# A minibinder against a histidine phosphatase family protein

The surface we are looking at belongs to a histidine phosphatase family protein from a Chloroflexota bacterium. At its middle, a helix presents a leucine and a valine. On one side lies a loop carrying a tryptophan and a proline, on the other runs a short strand, and charged side chains ring the patch.

Here is the target: MGVAYVVRHAKAGDRSDWSGDDRARPLTKSGQRQAEALAGMLEGEAIDRILSSGYLRCVQTVEPLATHLKLSVEPVKELEEGAGGDSVLRLMQKLRGRNLVLCTHGDVVEELLERLIAQGLLPRARAKMEKGSTWVLEETSGKITAARYLAAP

And here is our starting minibinder, 91 residues long: MSEEERLLEEIREASEEEAEVAGVSRSFGTFLQSEIRHQLDEAMSAEEIEEYAREELEALREYFPEFTPEAIDRMAEEAREIARRVIALRQ

This is the structural model for those sequences.
């Protein structure tokens, strides 16, 4: 049995105000405060690995937690924008039995939640996904058995 | 552990160390390492990746004043070195 903490990146700047590559668009100051608070929320959990989309805003979201836990943030393509909800499920199956933090984007979380709704693991009315929020997914042998929501800090 | 997995782990650790030496958050090292791999998949040379990294880091200066010209130079040069190591592994 393992647990996956699926984190949607914290608040980032408005795309219209950003002049660089979107992959480099950083967290706002409020997003940085959310990242610090997230570390406090999860610091007591037994976490084996922290994986993230390589987009800067995702890496920034989980960096304070990684520092506190003395872990590295591992960038993976499976969590990038456009990867799809099935990428999260495949990653959880590959790393089954481990306690994971998986930081990703809204589109990926949305597709993941559609899968969970289809499986009867949560009603649509509870399928929230605020920036900076966390879905806690319990799995057994790579199959998700429970899902609960931690609101964005 | 595969040879590529070992290199990726080594690169990740080096990127964190170089960010610390440059005086910036580890986040930027991790981001840059991921970006380099994307640009190599687009067939950029190590020299082109260095210039790409400089442009991206320059865009961040308005938001993160710790990106001095010296920090940008250091990190962009490290991006070239990382790119060279990945290119060599893939040959």
């Amino acid at each position: 049995m393992g647990v996956a903490y699926v984190v949607r990146h914290a608040k980032a700047g408005d795309r219209s105000d950003w002049s660089g590559d979107d992959r480099a668009r950083p967290l706002t100051k409020s997003g940085q405060r959310q990242a610090e608070a997230l570390a406090g929320m999860l610091e007591g959990e037994a976490i084996d690995r922290i994986l993230s989309s390589g987009y800067l805003r995702c890496v920034q979201t989980v960096e304070p937690l990684a520092t506190h836990l003395k872990l590295s943030v591992e960038p993976v393509k499976e969590l990038e924008e456009g990867a799809g909800g099935d990428s999260v499920l495949r990653l959880m199956q590959k790393l089954r039995g481990r306690n994971l933090v998986l930081c990703t984007h809204g589109d990926v979380v949305e597709e993941l939640l559609e899968r969970l709704i289809a499986q009867g693991l949560l009603p649509r009315a509870r399928a929230k996904m605020e920036k900076g929020s966390t879905w806690v997914l319990e799995e057994t042998s790579g199959k998700i058995t429970a899902a609960r929501y931690l609101a964005a800090p | 552990m595969s040879e590529e997995e070992r290199l990726l782990e080594e690169i990740r650790e080096a990127s964190e160390e170089e960010a610390e030496v440059a005086g910036v958050s580890r986040s930027f090292g991790t981001f840059l390492q991921s970006e380099i791999r994307h640009q190599l998949d687009e067939a950029m040379s190590a020299e082109e990746i260095e210039e790409y990294a400089r442009e991206e880091l320059e865009a961040l200066r308005e938001y993160f004043p710790e990106f001095t010209p010296e920090a940008i130079d250091r990190m962009a040069e490290e991006a070239r070195e990382i790119a060279r190591r990945v290119i060599a592994l893939r040959q």

Every structure and every verdict on binding comes from prediction, and nothing here is measured.

The binder's second helix crosses the middle of the site, setting Phe28 and Phe31 against target Leu56. Its first helix meets the strand around target Ser72 and Glu74, and its third faces target Trp18 and Pro26. We compare each mutant with the best so far, which I call the working design.

## The charged rim and the middle helix

We begin on the second helix with glutamate 35 to glutamine, and predicted binding is essentially unchanged. The glutamate has mixed company, forming a salt bridge with target Arg23 while sitting near the like charge of target Asp21. Neutral glutamine only grazes the two. An attraction and a repulsion disappear together and plausibly cancel, and we keep the glutamate.

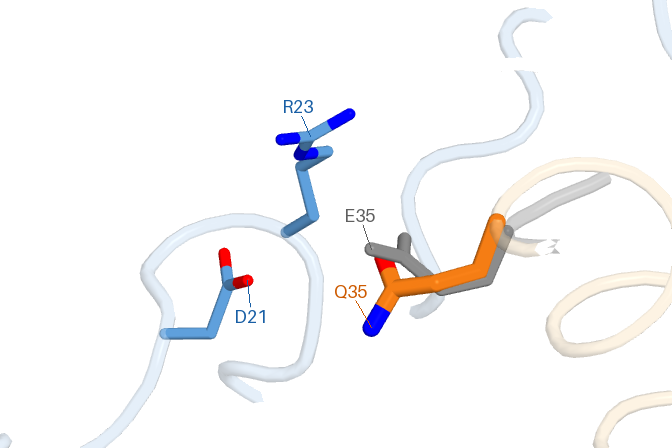
Glutamate 35 to glutamine, with the old side chain in gray, the new one in orange, and target Asp21 and Arg23 in blue. Throughout, dashed lines are the polar contacts of just the one model drawn; the text follows the consensus of the predictions, so the two can differ.

On the third helix, glutamate 56 to arginine gives a predicted loss. The glutamate hydrogen-bonds to the backbone of target Asp21 despite their matching charges, whereas arginine makes a salt bridge with that residue. It sounds like a good trade, but binder Ala59 leaves target Trp18 and binder Ser27 leaves target Glu63. Those departures may outweigh the new ion pair.

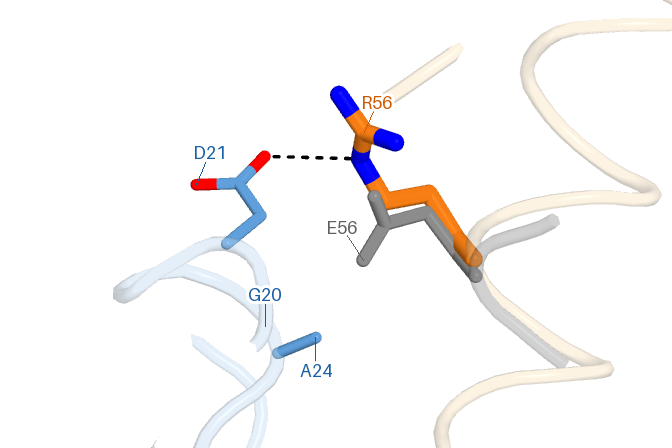
Glutamate 56 to arginine, beside target Gly20, Asp21 and Ala24.

The next mutant combines leucine 32 to lysine, glutamine 33 to arginine and alanine 46 to proline, for a predicted loss. Binder positions 32 and 46 have no lasting contact with the target either way, and position 33 merely brushes target Pro75. Elsewhere, binder Phe28 comes off target Leu56, and binder His38 loses its hydrogen bond to target Glu80. The effect looks indirect, and we cannot assign it to one edit.

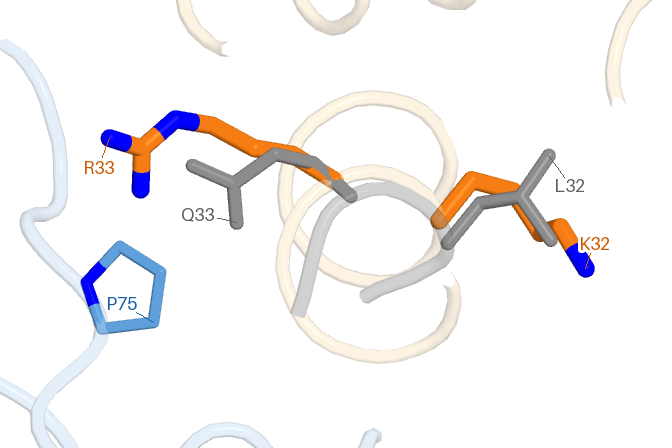
Glutamine 33 to arginine and leucine 32 to lysine, with target Pro75.

Serine 27 to alanine, in the second helix, brings a predicted gain. Serine rests against target Gln60 and Glu63; alanine keeps both neighbours and adds target Val59. Alanine favors a helix and has no hydroxyl needing a partner, which probably suits this partly nonpolar spot. The hydrogen bond from binder His38 to target Glu80 disappears here too, so losing it need not sink a design. Ala27 enters the working design.

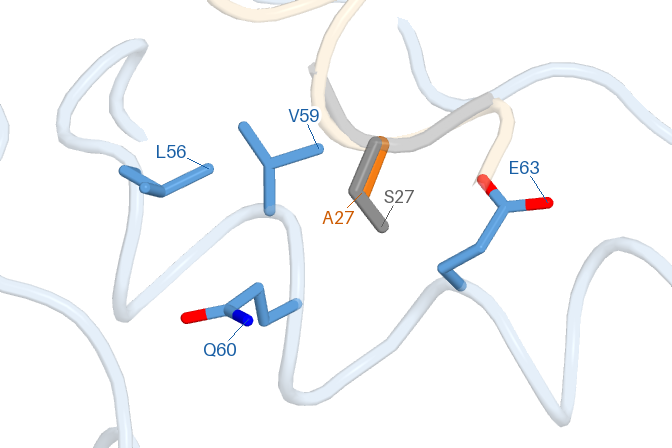
Serine 27 to alanine, facing target Leu56, Val59, Gln60 and Glu63.

Out on the first helix, glutamate 9 to arginine makes no appreciable difference to the prediction. Neither side chain holds a contact with the target, so the reversed charge seems to have little to act on. The working design keeps Glu9.

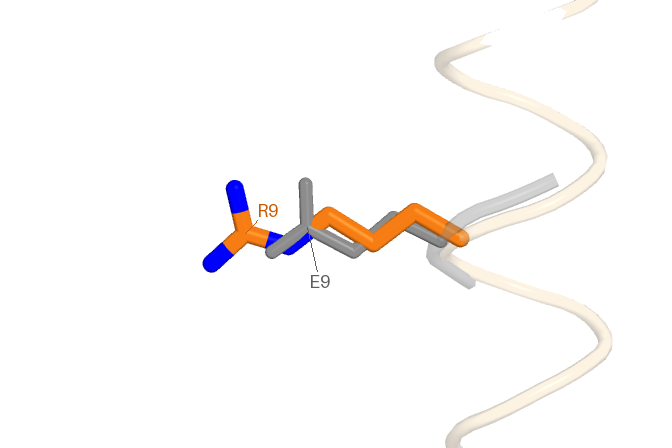
Glutamate 9 to arginine, with no target residue near enough to draw.

## The nonpolar patch and its flanking prolines

With phenylalanine 28 to aspartate, we see a large predicted loss. The original ring lies against target Leu56, near the middle of the site. The mutant cannot be placed reliably on the target, so we have no new contacts to read. A likely reason is that aspartate removes a broad nonpolar face and puts a charge where shedding water is costly.

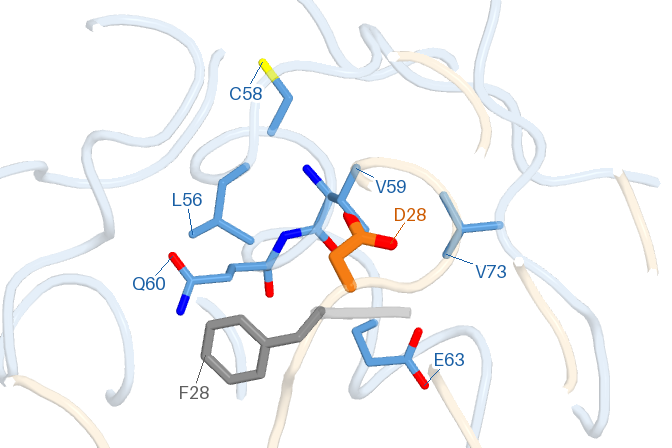
Phenylalanine 28 to aspartate, overlaid on the earlier design's pose, near target Leu56, Val59, Gln60 and Glu63.

Phenylalanine 64 to leucine, in the loop after the third helix, also produces a large predicted loss. The ring sits against target Pro26, while leucine finds no stable partner, and farther off binder Arg12 parts from target Glu74. Aromatic rings often pair well with proline. Leucine is nonpolar too, but may lack the reach and flat shape this spot calls for.

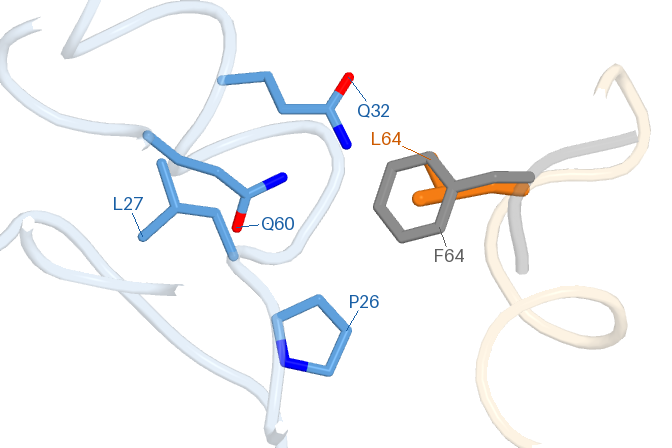
Phenylalanine 64 to leucine, with target Pro26, Leu27, Gln32 and Gln60.

Now take glutamate 35 to alanine, glutamate 56 to aspartate and phenylalanine 64 to aspartate together: the result is a predicted loss. Binder Ala35 gives up the salt bridge to target Arg23, and binder Asp64 gives up target Pro26. Binder Asp56 touches target Ala24 but brings its charge close to target Asp21. Any of these could contribute, and the contacts do not settle why this mutant suffers less than the leucine mutant does.

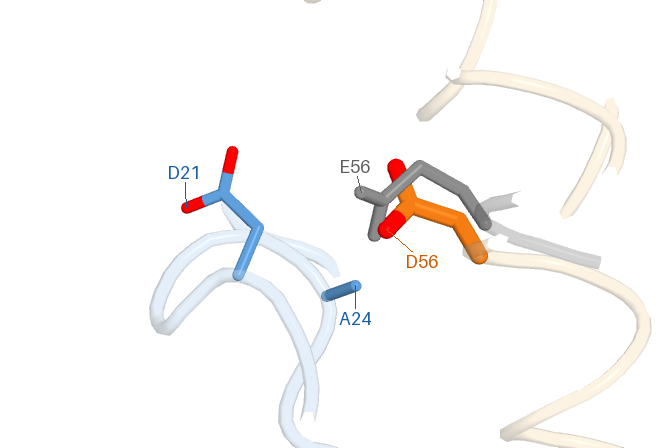
Glutamate 56 to aspartate, next to target Asp21 and Ala24.

Back on the second helix, serine 34 to alanine yields a predicted gain. Both side chains lean on target Pro75, and no other contact changes, so the contacts alone offer no explanation. Alanine may steady the helix, or its methyl group may match the proline ring better than a hydroxyl does. The working design now carries Ala27 and Ala34.

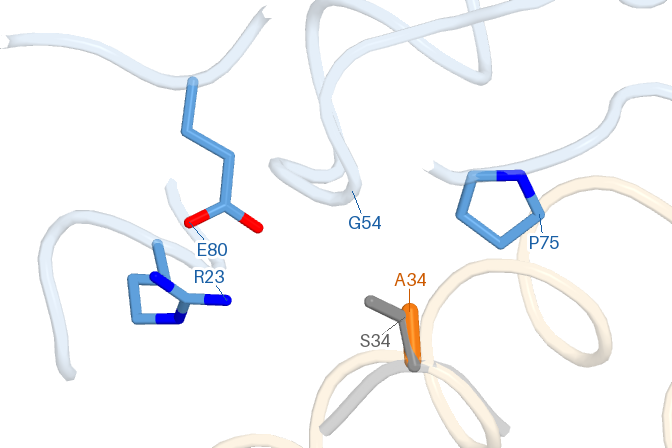
Serine 34 to alanine, among target Arg23, Gly54, Pro75 and Glu80.

## The strand edge and the tryptophan loop

Glutamate 9 to arginine returns in this background, and here it is a predicted loss. Where glutamate has no regular partner, arginine now hydrogen-bonds to target Ser72. Meanwhile binder Glu16 loses its own bond to that serine, and binder Arg12 shifts from target Glu74 to the backbone of target Val73. The new bond may displace a better arrangement. Notice that one edit can fare differently in nearly identical designs.

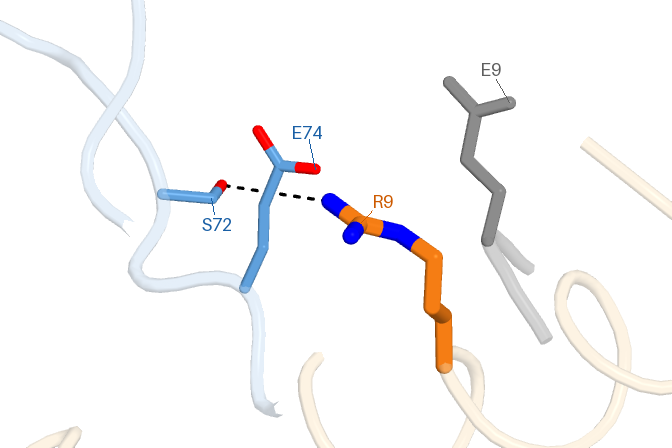
Glutamate 9 to arginine near target Ser72 and Glu74, with the old binder overlaid on the new pose.

A predicted loss also follows leucine 60 to glutamine, on the third helix. The leucine touches target Trp18, Pro26 and Leu56, spanning the loop and the central helix. Glutamine exchanges all that for a hydrogen bond to the backbone of target Ala24. The polar bond apparently cannot repay the lost nonpolar packing, and Leu60 stays.

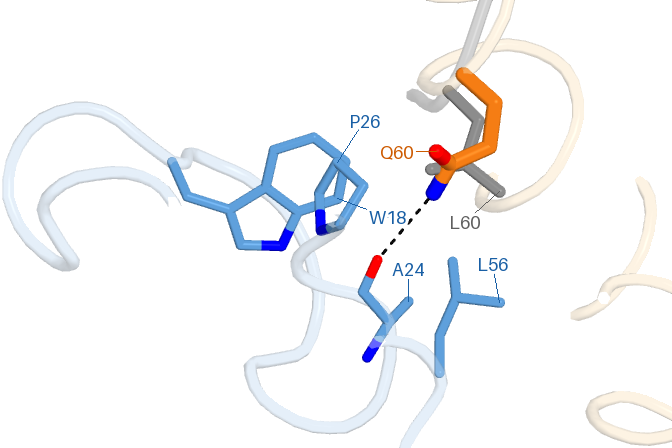
Leucine 60 to glutamine, surrounded by target Trp18, Ala24, Pro26 and Leu56.

Near the start of the second helix, arginine 26 to asparagine comes out as a large predicted loss. Arginine forms a salt bridge with target Glu63 and a hydrogen bond to the backbone of target Leu71. The shorter, neutral asparagine still touches Glu63 but makes neither bond. Binder Arg12 and Glu16 also let go of target Glu74 and Ser72, suggesting that this whole edge loosens.

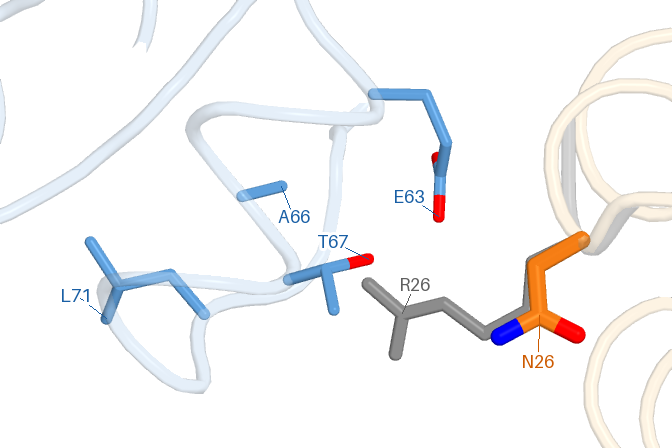
Arginine 26 to asparagine, with target Glu63, Ala66, Thr67 and Leu71.

Arginine 12 to lysine, on the first helix, registers a predicted loss. Arginine lies along target Glu74, while lysine instead hydrogen-bonds to the backbone of target Val73. The charge is the same, so shape or placement may matter in this setting, though the contacts give no clear reason.

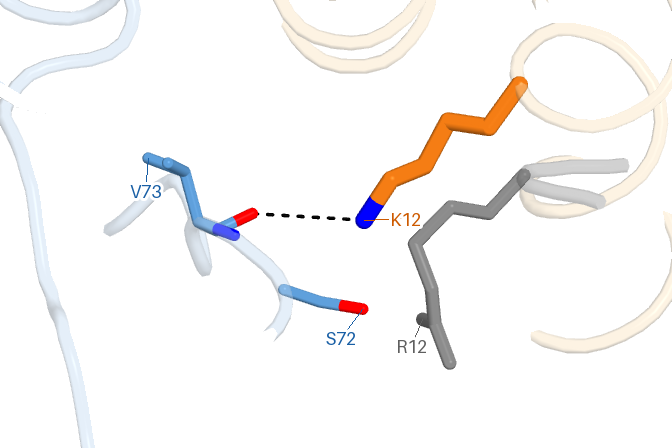
Arginine 12 to lysine near target Ser72 and Val73, with the old binder overlaid on the new pose.

The next mutant joins arginine 12 to asparagine, glutamate 16 to arginine and arginine 26 to proline, and shows a predicted gain. Binder Asn12 leaves target Glu74, bonds to the backbone of target Val73 and touches target Pro75. Binder Pro26 only skims target Glu63, giving up the old arginine's bonds. But binder Arg16 now forms a salt bridge with Glu63, while resting against target Ser72, whose hydrogen bond passes to binder Glu13. Binder Glu5 also pairs with target Lys94.

One reading is that the positive partner for target Glu63 moves from the second helix to the first, a replacement that the Asn26 mutant lacks. Proline is also often tolerated near the start of a helix. None of these edits is tested alone, so they share the credit, and all enter the working design.

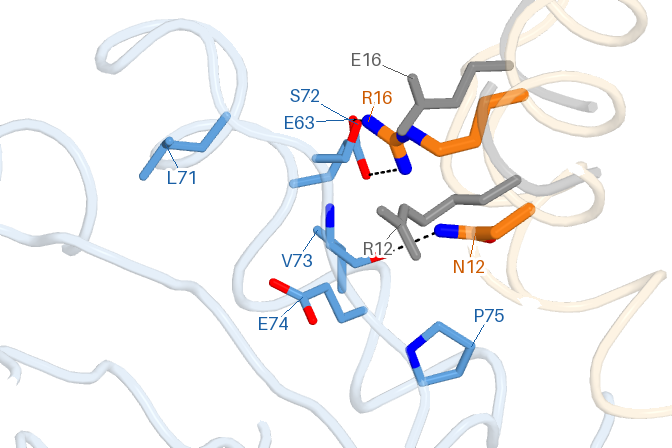
Arginine 12 to asparagine and glutamate 16 to arginine, along target Glu63, Ser72, Val73, Glu74 and Pro75.

## Around the target's central leucine

Combining glutamate 9 to arginine, phenylalanine 28 to isoleucine and tyrosine 63 to lysine leads to a predicted loss. Binder Arg9 turns a repulsion from target Glu74 into a salt bridge, but approaches the positive charge of target Arg49. Binder Ile28 still meets target Leu56, and binder Lys63 keeps target Trp18 while adding target Pro26. Removing the aromatic rings may worsen the fit, but this mutant cannot separate the edits.

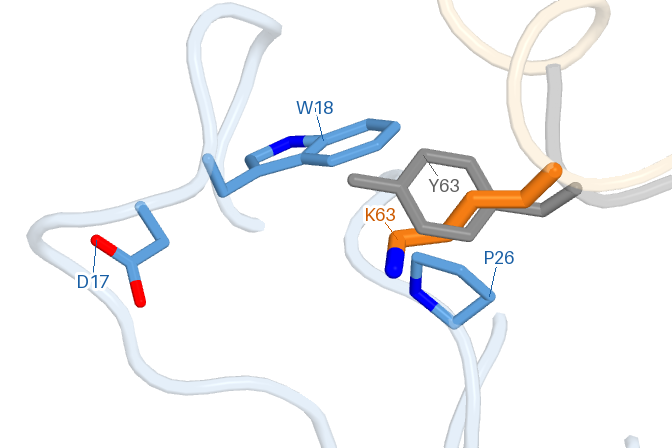
Tyrosine 63 to lysine, beside target Asp17, Trp18 and Pro26.

Phenylalanine 28 to isoleucine on its own is likewise a predicted loss. Contact with target Leu56 survives, and binder Phe64 now reaches that leucine too, although binder His38 no longer rests on target Glu80. This edit is therefore enough to cause a loss, which leaves the effect of its earlier companions open. The shorter, branched isoleucine may cover the patch less well than a flat ring.

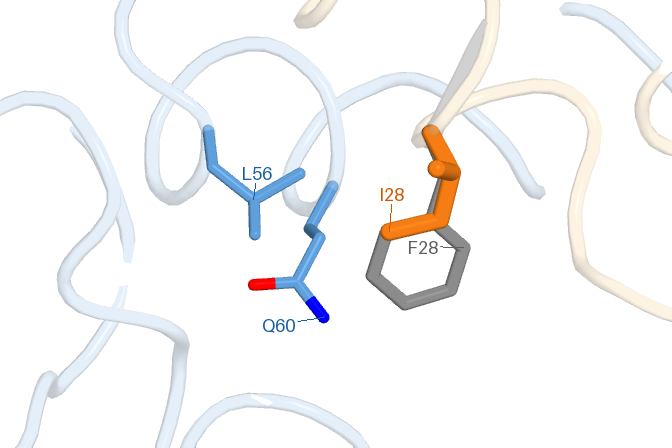
Phenylalanine 28 to isoleucine, facing target Leu56 and Gln60.

## The interface as a whole

The best design carries Asn12, Arg16, Pro26, Ala27 and Ala34. It represents a large predicted gain over the start, and its interface is modelled with confidence.

Here is its sequence: MSEEERLLEEINEASREEAEVAGVSPAFGTFLQAEIRHQLDEAMSAEEIEEYAREELEALREYFPEFTPEAIDRMAEEAREIARRVIALRQ

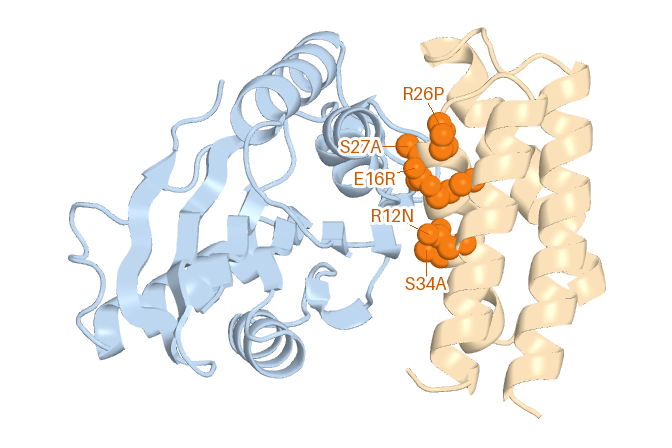
The whole final complex, with the target in pale blue, the binder in pale orange, and side chains that differ from the start as orange spheres.

So what does this target want? The predictions favor a nonpolar centre, with binder Phe28 and Phe31 on target Leu56, binder Leu60 among target Trp18, Pro26 and Leu56, and binder Phe64 on Pro26. Phe31 is never edited, so its role rests on contacts alone. At binder positions 27 and 34, close against target Val59 and Pro75, they prefer alanine to serine.

Along the edge, they favor an arginine within reach of target Glu63, supplied from binder position 26, or from position 16 in company with Asn12 and Pro26. On the rim, the best design sets binder Glu35 and Glu42 against target Arg23, and binder Asp41 against target Lys77, although glutamine serves about as well at position 35 in the starting design.

The predictions discourage replacing the rings at binder positions 28 and 64, even with other nonpolar side chains, making position 60 polar, or leaving target Glu63 without a positive partner. And as arginine at binder positions 9 and 56 shows, a new hydrogen bond or salt bridge can come with a predicted loss, so always check what the rest of the interface gives up.